The starting design is a 63-residue minibinder with two helices and two strands. Its helices rest against the target, while its second strand pairs edge to edge with a target strand. That target is the halobacterial output domain-containing protein of Halapricum salinum, possibly just one domain of it.

Target sequence: MSKSIGAPDIVLKQQYLPMNDIKLKASIPSDTLRKYFQLAPSGPLTLKISEHTVKFVTKGVTTKAIFDLTKYLTSSPDRAETEQVYNLYPLTEVICKFPSVGEIELLINENLIGFRYSFSNNVGSLHHYQRSK

Starting design: MSALEEASEIWKELANKMETEDQMSEEEFEELGQRFINVLKKYNLKQVPVKLKNGSIIVVSVN

Co-folded model of the target and the binder:
């Protein structure tokens, strides 16, 4: 168990834009997001979109964690009642280890959930993402 | 010396910090980010994708 987190594979066979056809964007304080993931029980992360709210829900055996994203949205999804499910345990490991950087941009499309961390002086960014189930 | 070798060194350092520290500092994150960006610019590349063993994907991109 002394291996680094993930094998280095810096070339993916498919280089695609991580986030085209974005359905939802939000800007969330990094500490706020980390606190949710620190408290969330193990299990799938569900993004629930409804007429007036957007929220993360995680359910464990005896516990449930809800994070209402609505006030952090920077784009408005349509009001269709929808749910998207992600395996966010791998993302929790990353989000909890990354620094407090002010705000993190959340980007959602049909296939991906993504978190953008911007570097100073607008030189570039790091995206951390996972495919939906 | 290749882009893969230089990016791999930076990635190993990032992964080690994630494994050994409770939380990476903003200074550490910025320093590693700047090094990634410099490697991309040196080799005229736009992106460096990395796949983690936990299934997450990280992509560093030049603006």
């Amino acid at each position: 168990m002394s291996k680094s987190i993930g094998a280095p594979d810096i070339v993916l066979k498919q280089q695609y834009l991580p986030m085209n056809d974005i359905k939802l964007k939000a800007s969330i304080p990094s500490d706020t997001l980390r606190k949710y993931f620190q408290l969330a029980p193990s299990g799938p992360l569900t993004l629930k979109i409804s007429e007036h709210t957007v929220k993360f829900v995680t359910k464990g055996v005896t516990t449930k964690a809800i994070f209402d994203l609505t006030k952090y949205l920077t784009s408005s999804p349509d009001r269709a009642e929808t749910e998207q499910v992600y395996n966010l345990y791998p993302l929790t490991e990353v989000i909890c280890k990354f620094p407090s950087v002010g705000e993190i941009e959340l980007l959602i499309n049909e296939n991906l959930i993504g978190f953008r961390y911007s570097f100073s002086n607008n030189v570039g960014s790091l995206h951390h993402y996972q495919r939906s189930k | 010396m290749s882009a893969l070798e230089e990016a791999s060194e930076i990635w190993k350092e990032l992964a080690n910090k994630m494994e050994t520290e409770d939380q990476m500092s903003e200074e550490e994150f910025e320093e590693l980010g700047q090094r990634f960006i410099n490697v991309l610019k040196k080799y005229n590349l736009k992106q460096v994708p990395v796949k983690l063993k936990n299934g997450s994907i990280i992509v560093v991109s030049v603006n």

All the structures here are computed, and a model, rather than an experiment, judges every effect on binding. We will call binder residues by position, so a compact name like F98 always means a target residue.

The binder's first helix and the following loop meet K97 and F98, its second helix covers F119, and positions 57 to 63 run alongside Y129 to V123. Each step mutates the parent, the best design so far, and its mutations carry forward only if the result scores higher.

We begin with D to W at position 22 and V to T at position 59. The aspartate grazes C96 and K97; the valine pairs with the H127 backbone and leans on Y129. The modelled interface deteriorates. Tryptophan gains a backbone hydrogen bond with K97, but threonine loses Y129 and the binder shifts. Either the added bulk or the lost nonpolar contact could be responsible.

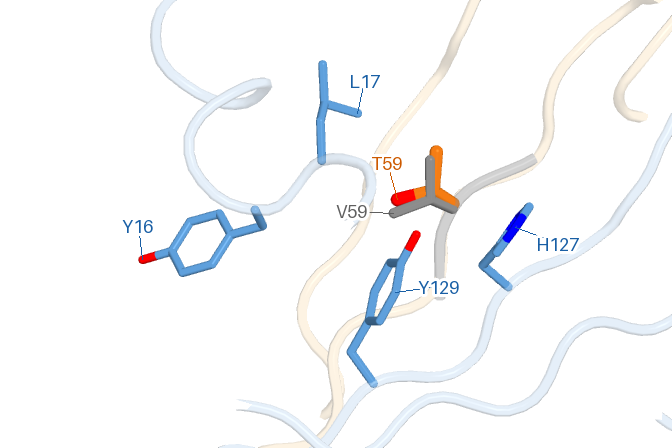
V to T at position 59, with the old side chain gray, the new one orange, and target residues Y16, H127 and Y129 blue. Each close-up shows one of several predicted models, with close polar atoms joined by dashes; the text counts only contacts that most of the models share.

Next come Q to H at position 23, N to S at 54 and N to V at 63. The original side chains hydrogen-bond to the F98 backbone, E93 and N122, respectively. This variant is predicted to bind more weakly. Each replacement still touches the target, but those hydrogen bonds disappear, which suggests that some of them matter.

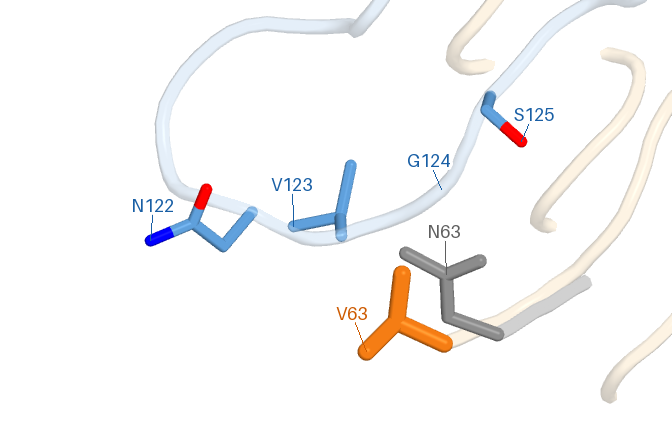
N to V at position 63, beside target residues N122 through S125.

Now take A to S at position 3 and E to K at 30. The alanine has no steady partner, whereas the glutamate lies against F119 and hydrogen-bonds to the side chain and backbone of S120. The result scores far below the parent. Serine stays out of contact, and lysine touches N121 instead. The likely cause is position 30, where lysine cannot accept hydrogen bonds as a carboxylate does.

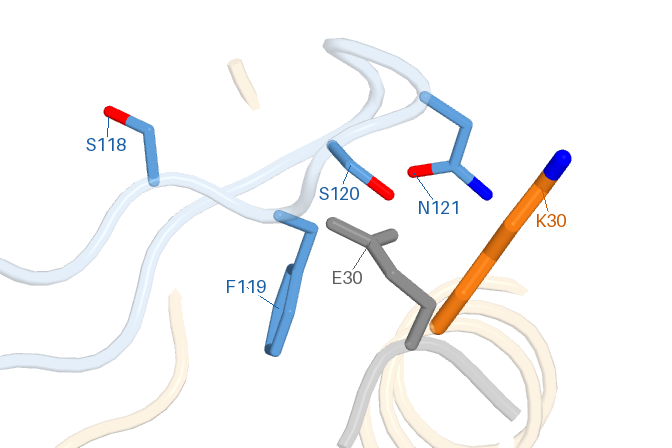
E to K at position 30, with target residues F119, S120 and N121.

This step changes F to V at position 29 and I to T at 58. The phenylalanine sits among F98, P99, Y117, F119 and L126, and the isoleucine meets L126 and H128. Predicted affinity falls sharply. Valine no longer reaches F98 or L126, while threonine keeps L126 and hydrogen-bonds to H128. Both mutations remove nonpolar bulk, probably leaving this hydrophobic patch poorly filled.

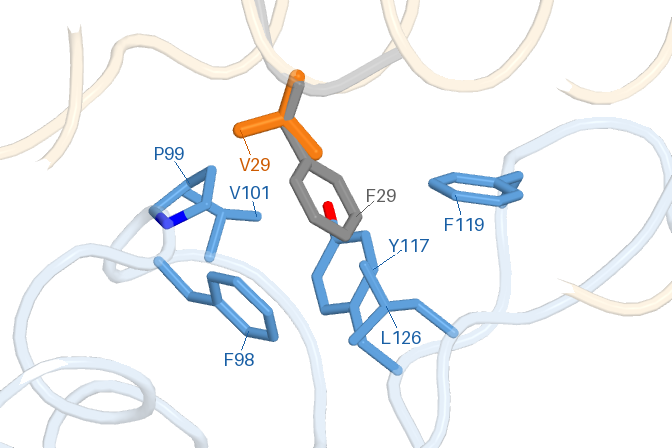
F to V at position 29, among target residues F98, P99, Y117, F119 and L126.

Consider A to V at position 15, G to K at 33 and L to V at 52. The alanine only brushes I5, the glycine F119, and the leucine I5 and V94. Together, the mutations are predicted to diminish binding. Lysine reaches F119, but the binder shifts and its first helix loses contacts with I5, P8 and I10. That movement may be the cost, though we cannot assign it to one mutation.

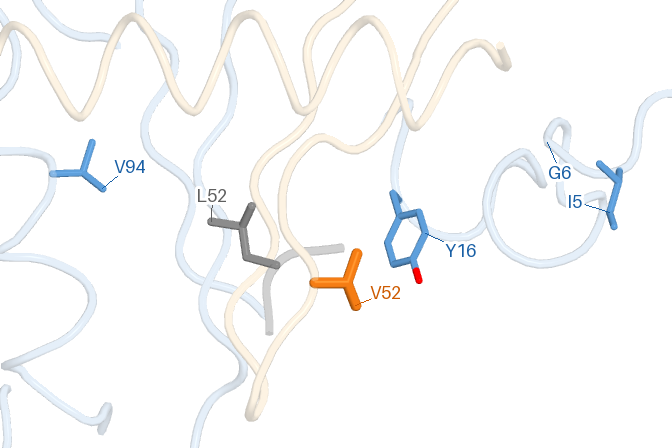
L to V at position 52, with target residues I5, G6, Y16 and V94.

Then we have L to K at position 4, E to D at 19 and V to I at 50. The leucine and valine both touch I10, and the glutamate touches K3. The modelled interface improves, and this becomes the parent. Positions 4 and 19 largely let go, while isoleucine meets P8 and the leucine at 14 settles on F98. The new nonpolar contacts may help, but others are lost, so the explanation is incomplete.

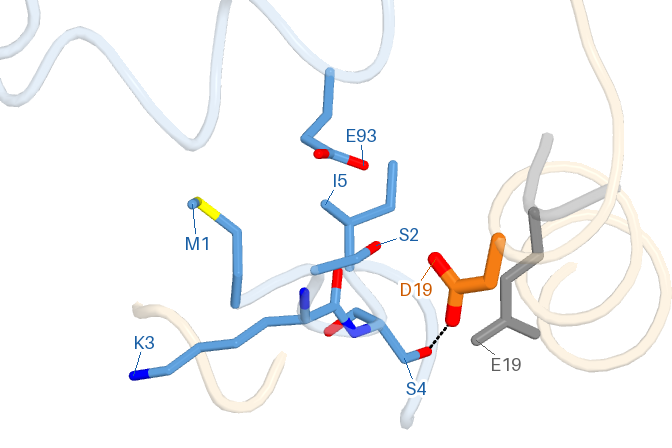
E to D at position 19, with target residues M1 through I5 and E93.

On this parent we try P to G at position 49 and I to T at 57. The proline rests on K13 and Y16; the isoleucine pairs with the Y129 backbone. Predicted binding is about the same. Threonine keeps that pairing, and glycine, with the amide hydrogen that proline lacks, bonds to the V11 backbone. Its flexibility and missing side chain may offset the gain.

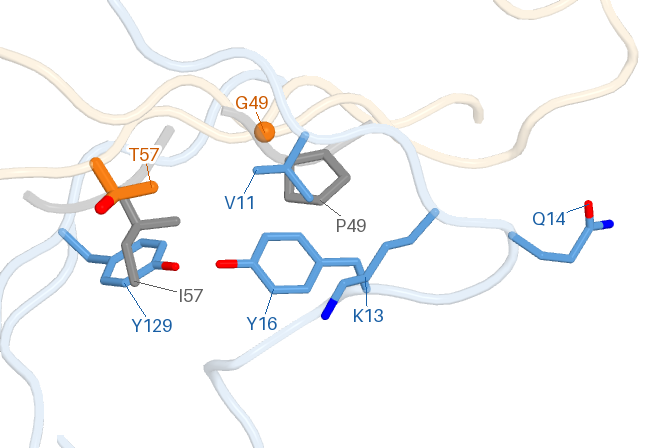
P to G at position 49 and I to T at 57, with target residues V11, K13, Y16 and Y129.

What about Q to W at position 23 with V to H at 59? The glutamine hydrogen-bonds to S100 and the F98 backbone, and the valine touches Y16 and Y129. The modelled interface deteriorates badly. Tryptophan gives up the glutamine's bonds, while histidine adds bonds to Y129 and the Q15 backbone. Position 23 is a plausible cause, though a polar ring may also suit position 59 poorly.

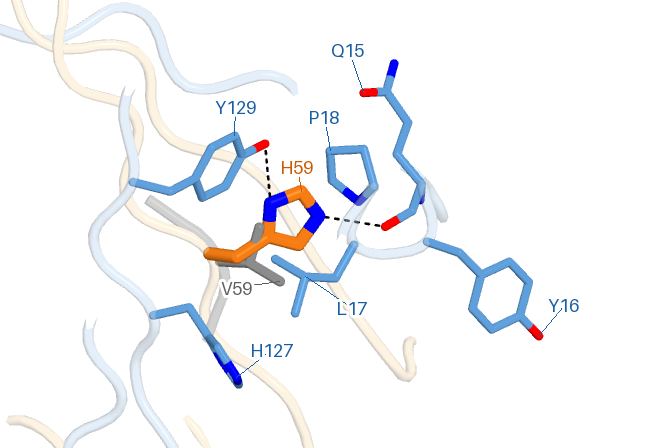
V to H at position 59, with target residues Q15, Y16, H127 and Y129.

Another step combines K to D at position 4, F to M at 36 and K to Q at 53. Position 4 has no steady contact, 36 skims F119 and L126, and 53 pairs with the A7 backbone. The combination is expected to reduce affinity. Aspartate finds L12, methionine has no lasting partner, and glutamine touches G6 without the A7 bond. Losing that bond or the aromatic ring could explain the decline.

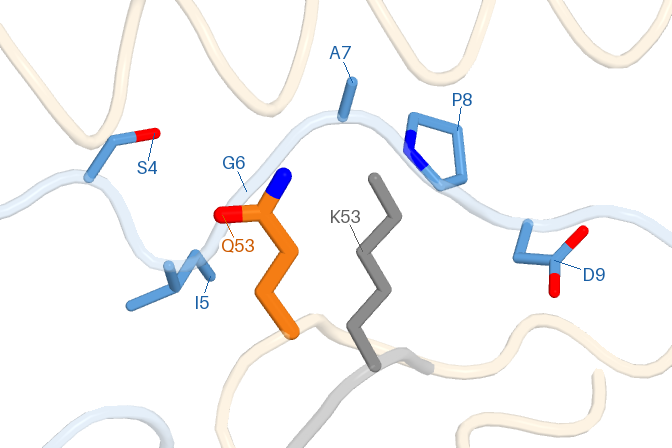
K to Q at position 53, beside target residues S4 through D9.

We turn to G to M at position 33 and P to K at 49, where the glycine grazes F119 and the proline contacts K13 and Y16. The design scores about level with the parent. Methionine reaches F119 and L126, and lysine pairs with the V11 backbone, while position 14 loses F98. The contacts do not explain why these gains bring no advantage.

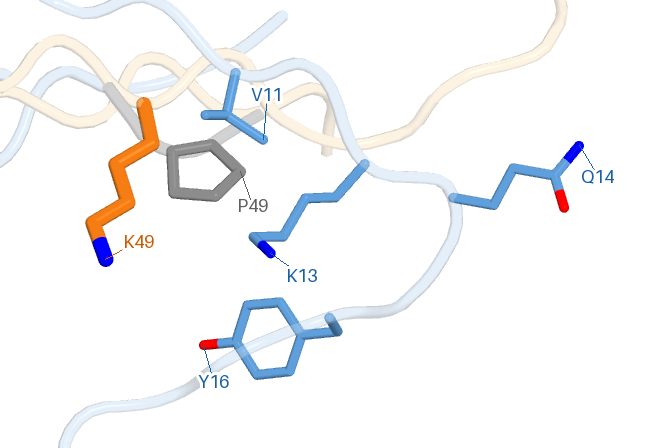
P to K at position 49, with target residues V11, K13, Q14 and Y16.

Next are E to V at position 26, which touches V101, and S to K at 56, which hydrogen-bonds to H128. This pair scores below the parent. Valine keeps V101; lysine stretches across P90, V94 and H128 and forms a salt bridge with E93. Restraining and desolvating a long charged side chain, while giving up the serine's bond, may cost more than that returns.

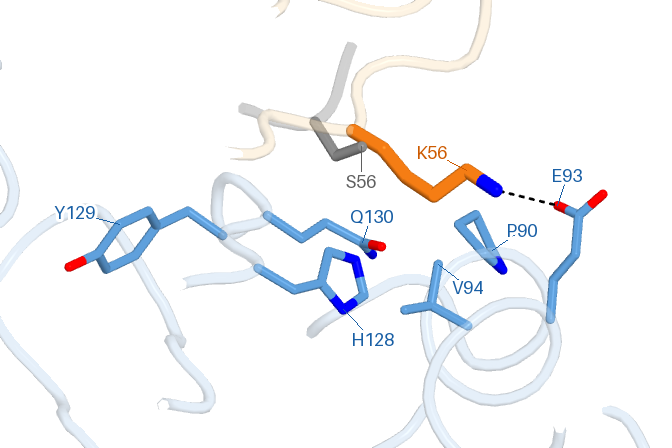
S to K at position 56, with target residues P90, E93, V94 and H128.

Now we change Q to M at position 47 and P to I at 49. The glutamine lies on L17, the proline on K13 and Y16. The design is predicted to bind more tightly and becomes the parent. Methionine covers Y16 and L17 and pairs with the K13 backbone, while isoleucine pairs with V11 and touches K13. Glycine and lysine also made the V11 bond without a net benefit, so the gain probably involves isoleucine's preference for strands, methionine's contacts, or both.

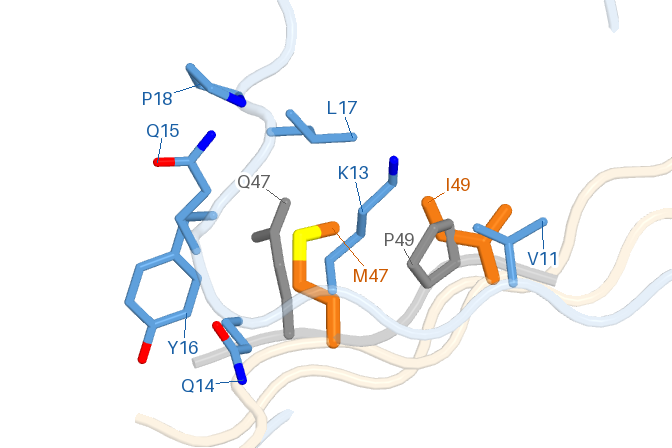
Q to M at position 47 and P to I at 49, with target residues V11, K13, Y16 and L17.

From here, take M to I at position 24 and L to F at 52. The methionine pairs with the K97 backbone and touches F98; the leucine brushes S4 and P8. Expected affinity hardly moves. Isoleucine preserves its predecessor's contacts, and phenylalanine reaches M1 and P8. The tryptophan at 11 loses P8, however, so one ring may simply be standing in for another.

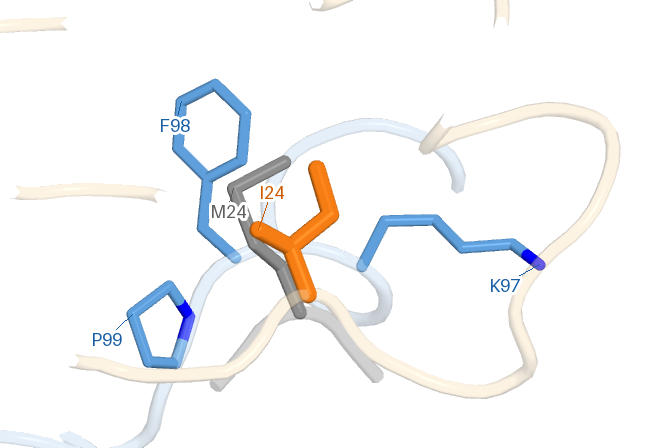
M to I at position 24, beside target residues K97, F98 and P99.

The following step makes G to P at position 33 and V to T at 62. The glycine lightly touches F119, and the valine's backbone hydrogen-bonds to Y16. Binding is predicted to weaken. Proline rests on F119 and threonine adds a bond to Y16, but proline fits poorly within a helix, and strain there may outweigh those additions.

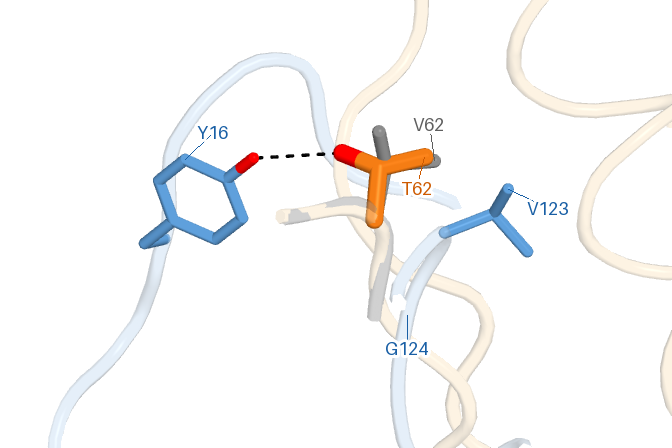
V to T at position 62, with target residues Y16, V123 and G124.

Consider K to N at position 46 with N to L at 63. The lysine pairs with K13 and lies along Q14 to Y16; the asparagine hydrogen-bonds to N122 and pairs with V123. The modelled interface fares about as well as before. Position 46 gains hydrogen bonds to Y16 and the Q14 backbone, while leucine retains only the V123 pairing. Either the changes cancel, or the N122 bonds count for little.

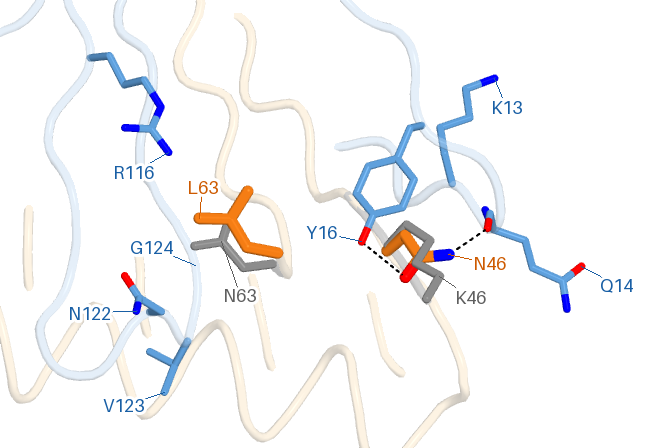
N to L at position 63 and K to N at 46, with target residues K13, Q14, Y16, N122 and V123.

Then come D to R at position 19, D to K at 22 and N to T at 54. Position 19 touches S2, 22 skims C96 and K97, and 54 rests on P90. Predicted binding is essentially unchanged. Arginine and lysine make only glancing contact, and threonine keeps P90. The charge reversals are probably tolerated because they sit at the rim.

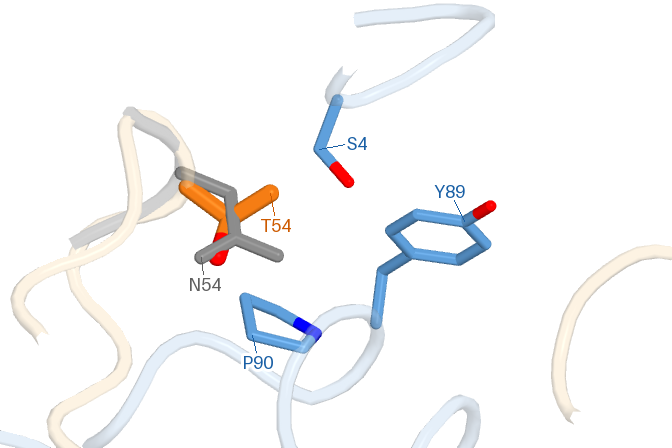
N to T at position 54, with target residues S4, Y89 and P90.

We also try L to F at position 45 with N to L at 63. The old leucine contacts L12, K13 and Q14, and the asparagine bonds to N122 and V123. This variant roughly ties with the parent. Phenylalanine keeps the same neighbours, and position 63 again keeps its backbone pairing without the N122 bonds, further suggesting that they are dispensable.

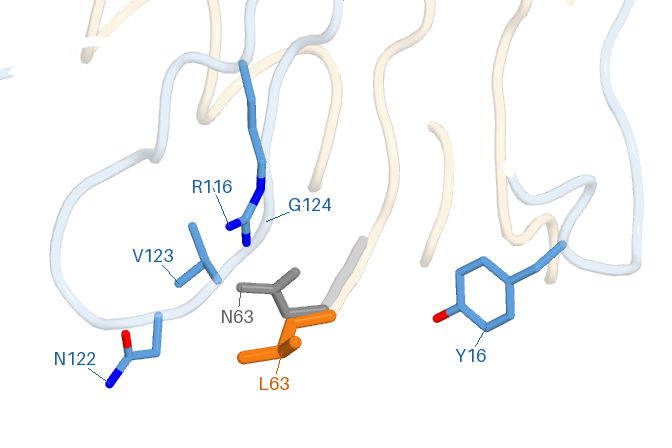
N to L at position 63, with target residues N122, V123 and G124.

The best design therefore carries L to K at position 4, E to D at 19, Q to M at 47, P to I at 49 and V to I at 50. It scores far above the start, and its interface is predicted with confidence.

Final design: MSAKEEASEIWKELANKMDTEDQMSEEEFEELGQRFINVLKKYNLKMVIIKLKNGSIIVVSVN

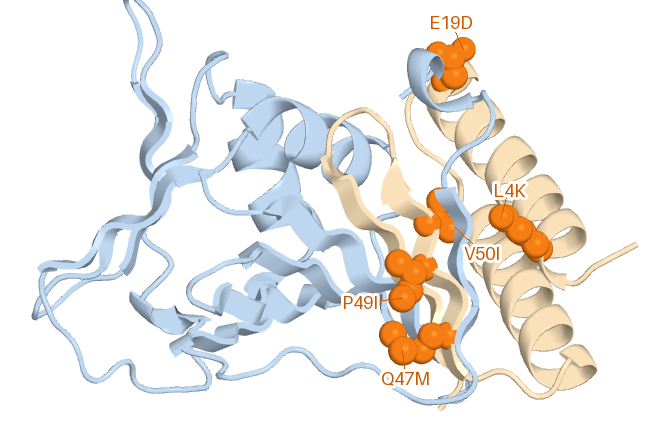
The final complex, with the target pale blue, the binder pale orange, and side chains that differ from the start as orange spheres.

So what does this target want? The predictions favor backbone pairing along both binder strands: positions 46 to 51 against K13, V11 and D9, and 57 to 63 against Y129, H127, S125 and V123. Nonpolar side chains suit these stretches, with methionine at 47, isoleucine at 49, 50 and 58, and valine at 59.

Elsewhere, they favor a large aromatic at 29 for the patch around F98 and F119, glutamate at 30 to accept hydrogen bonds from S120, glutamine at 23 for the F98 backbone, and a small polar residue at 56 for H128. Positions 19, 24, 45 and 63 appear to allow some variation.

Because mutations came in groups, these assignments are inferences. Still, the predictions argue against shrinking 29, reversing the charge at 30, and placing a ring at 23, proline at 33 or a polar side chain at 59. They favor extending strand pairing while preserving the hydrophobic patch and the hydrogen bonds around it.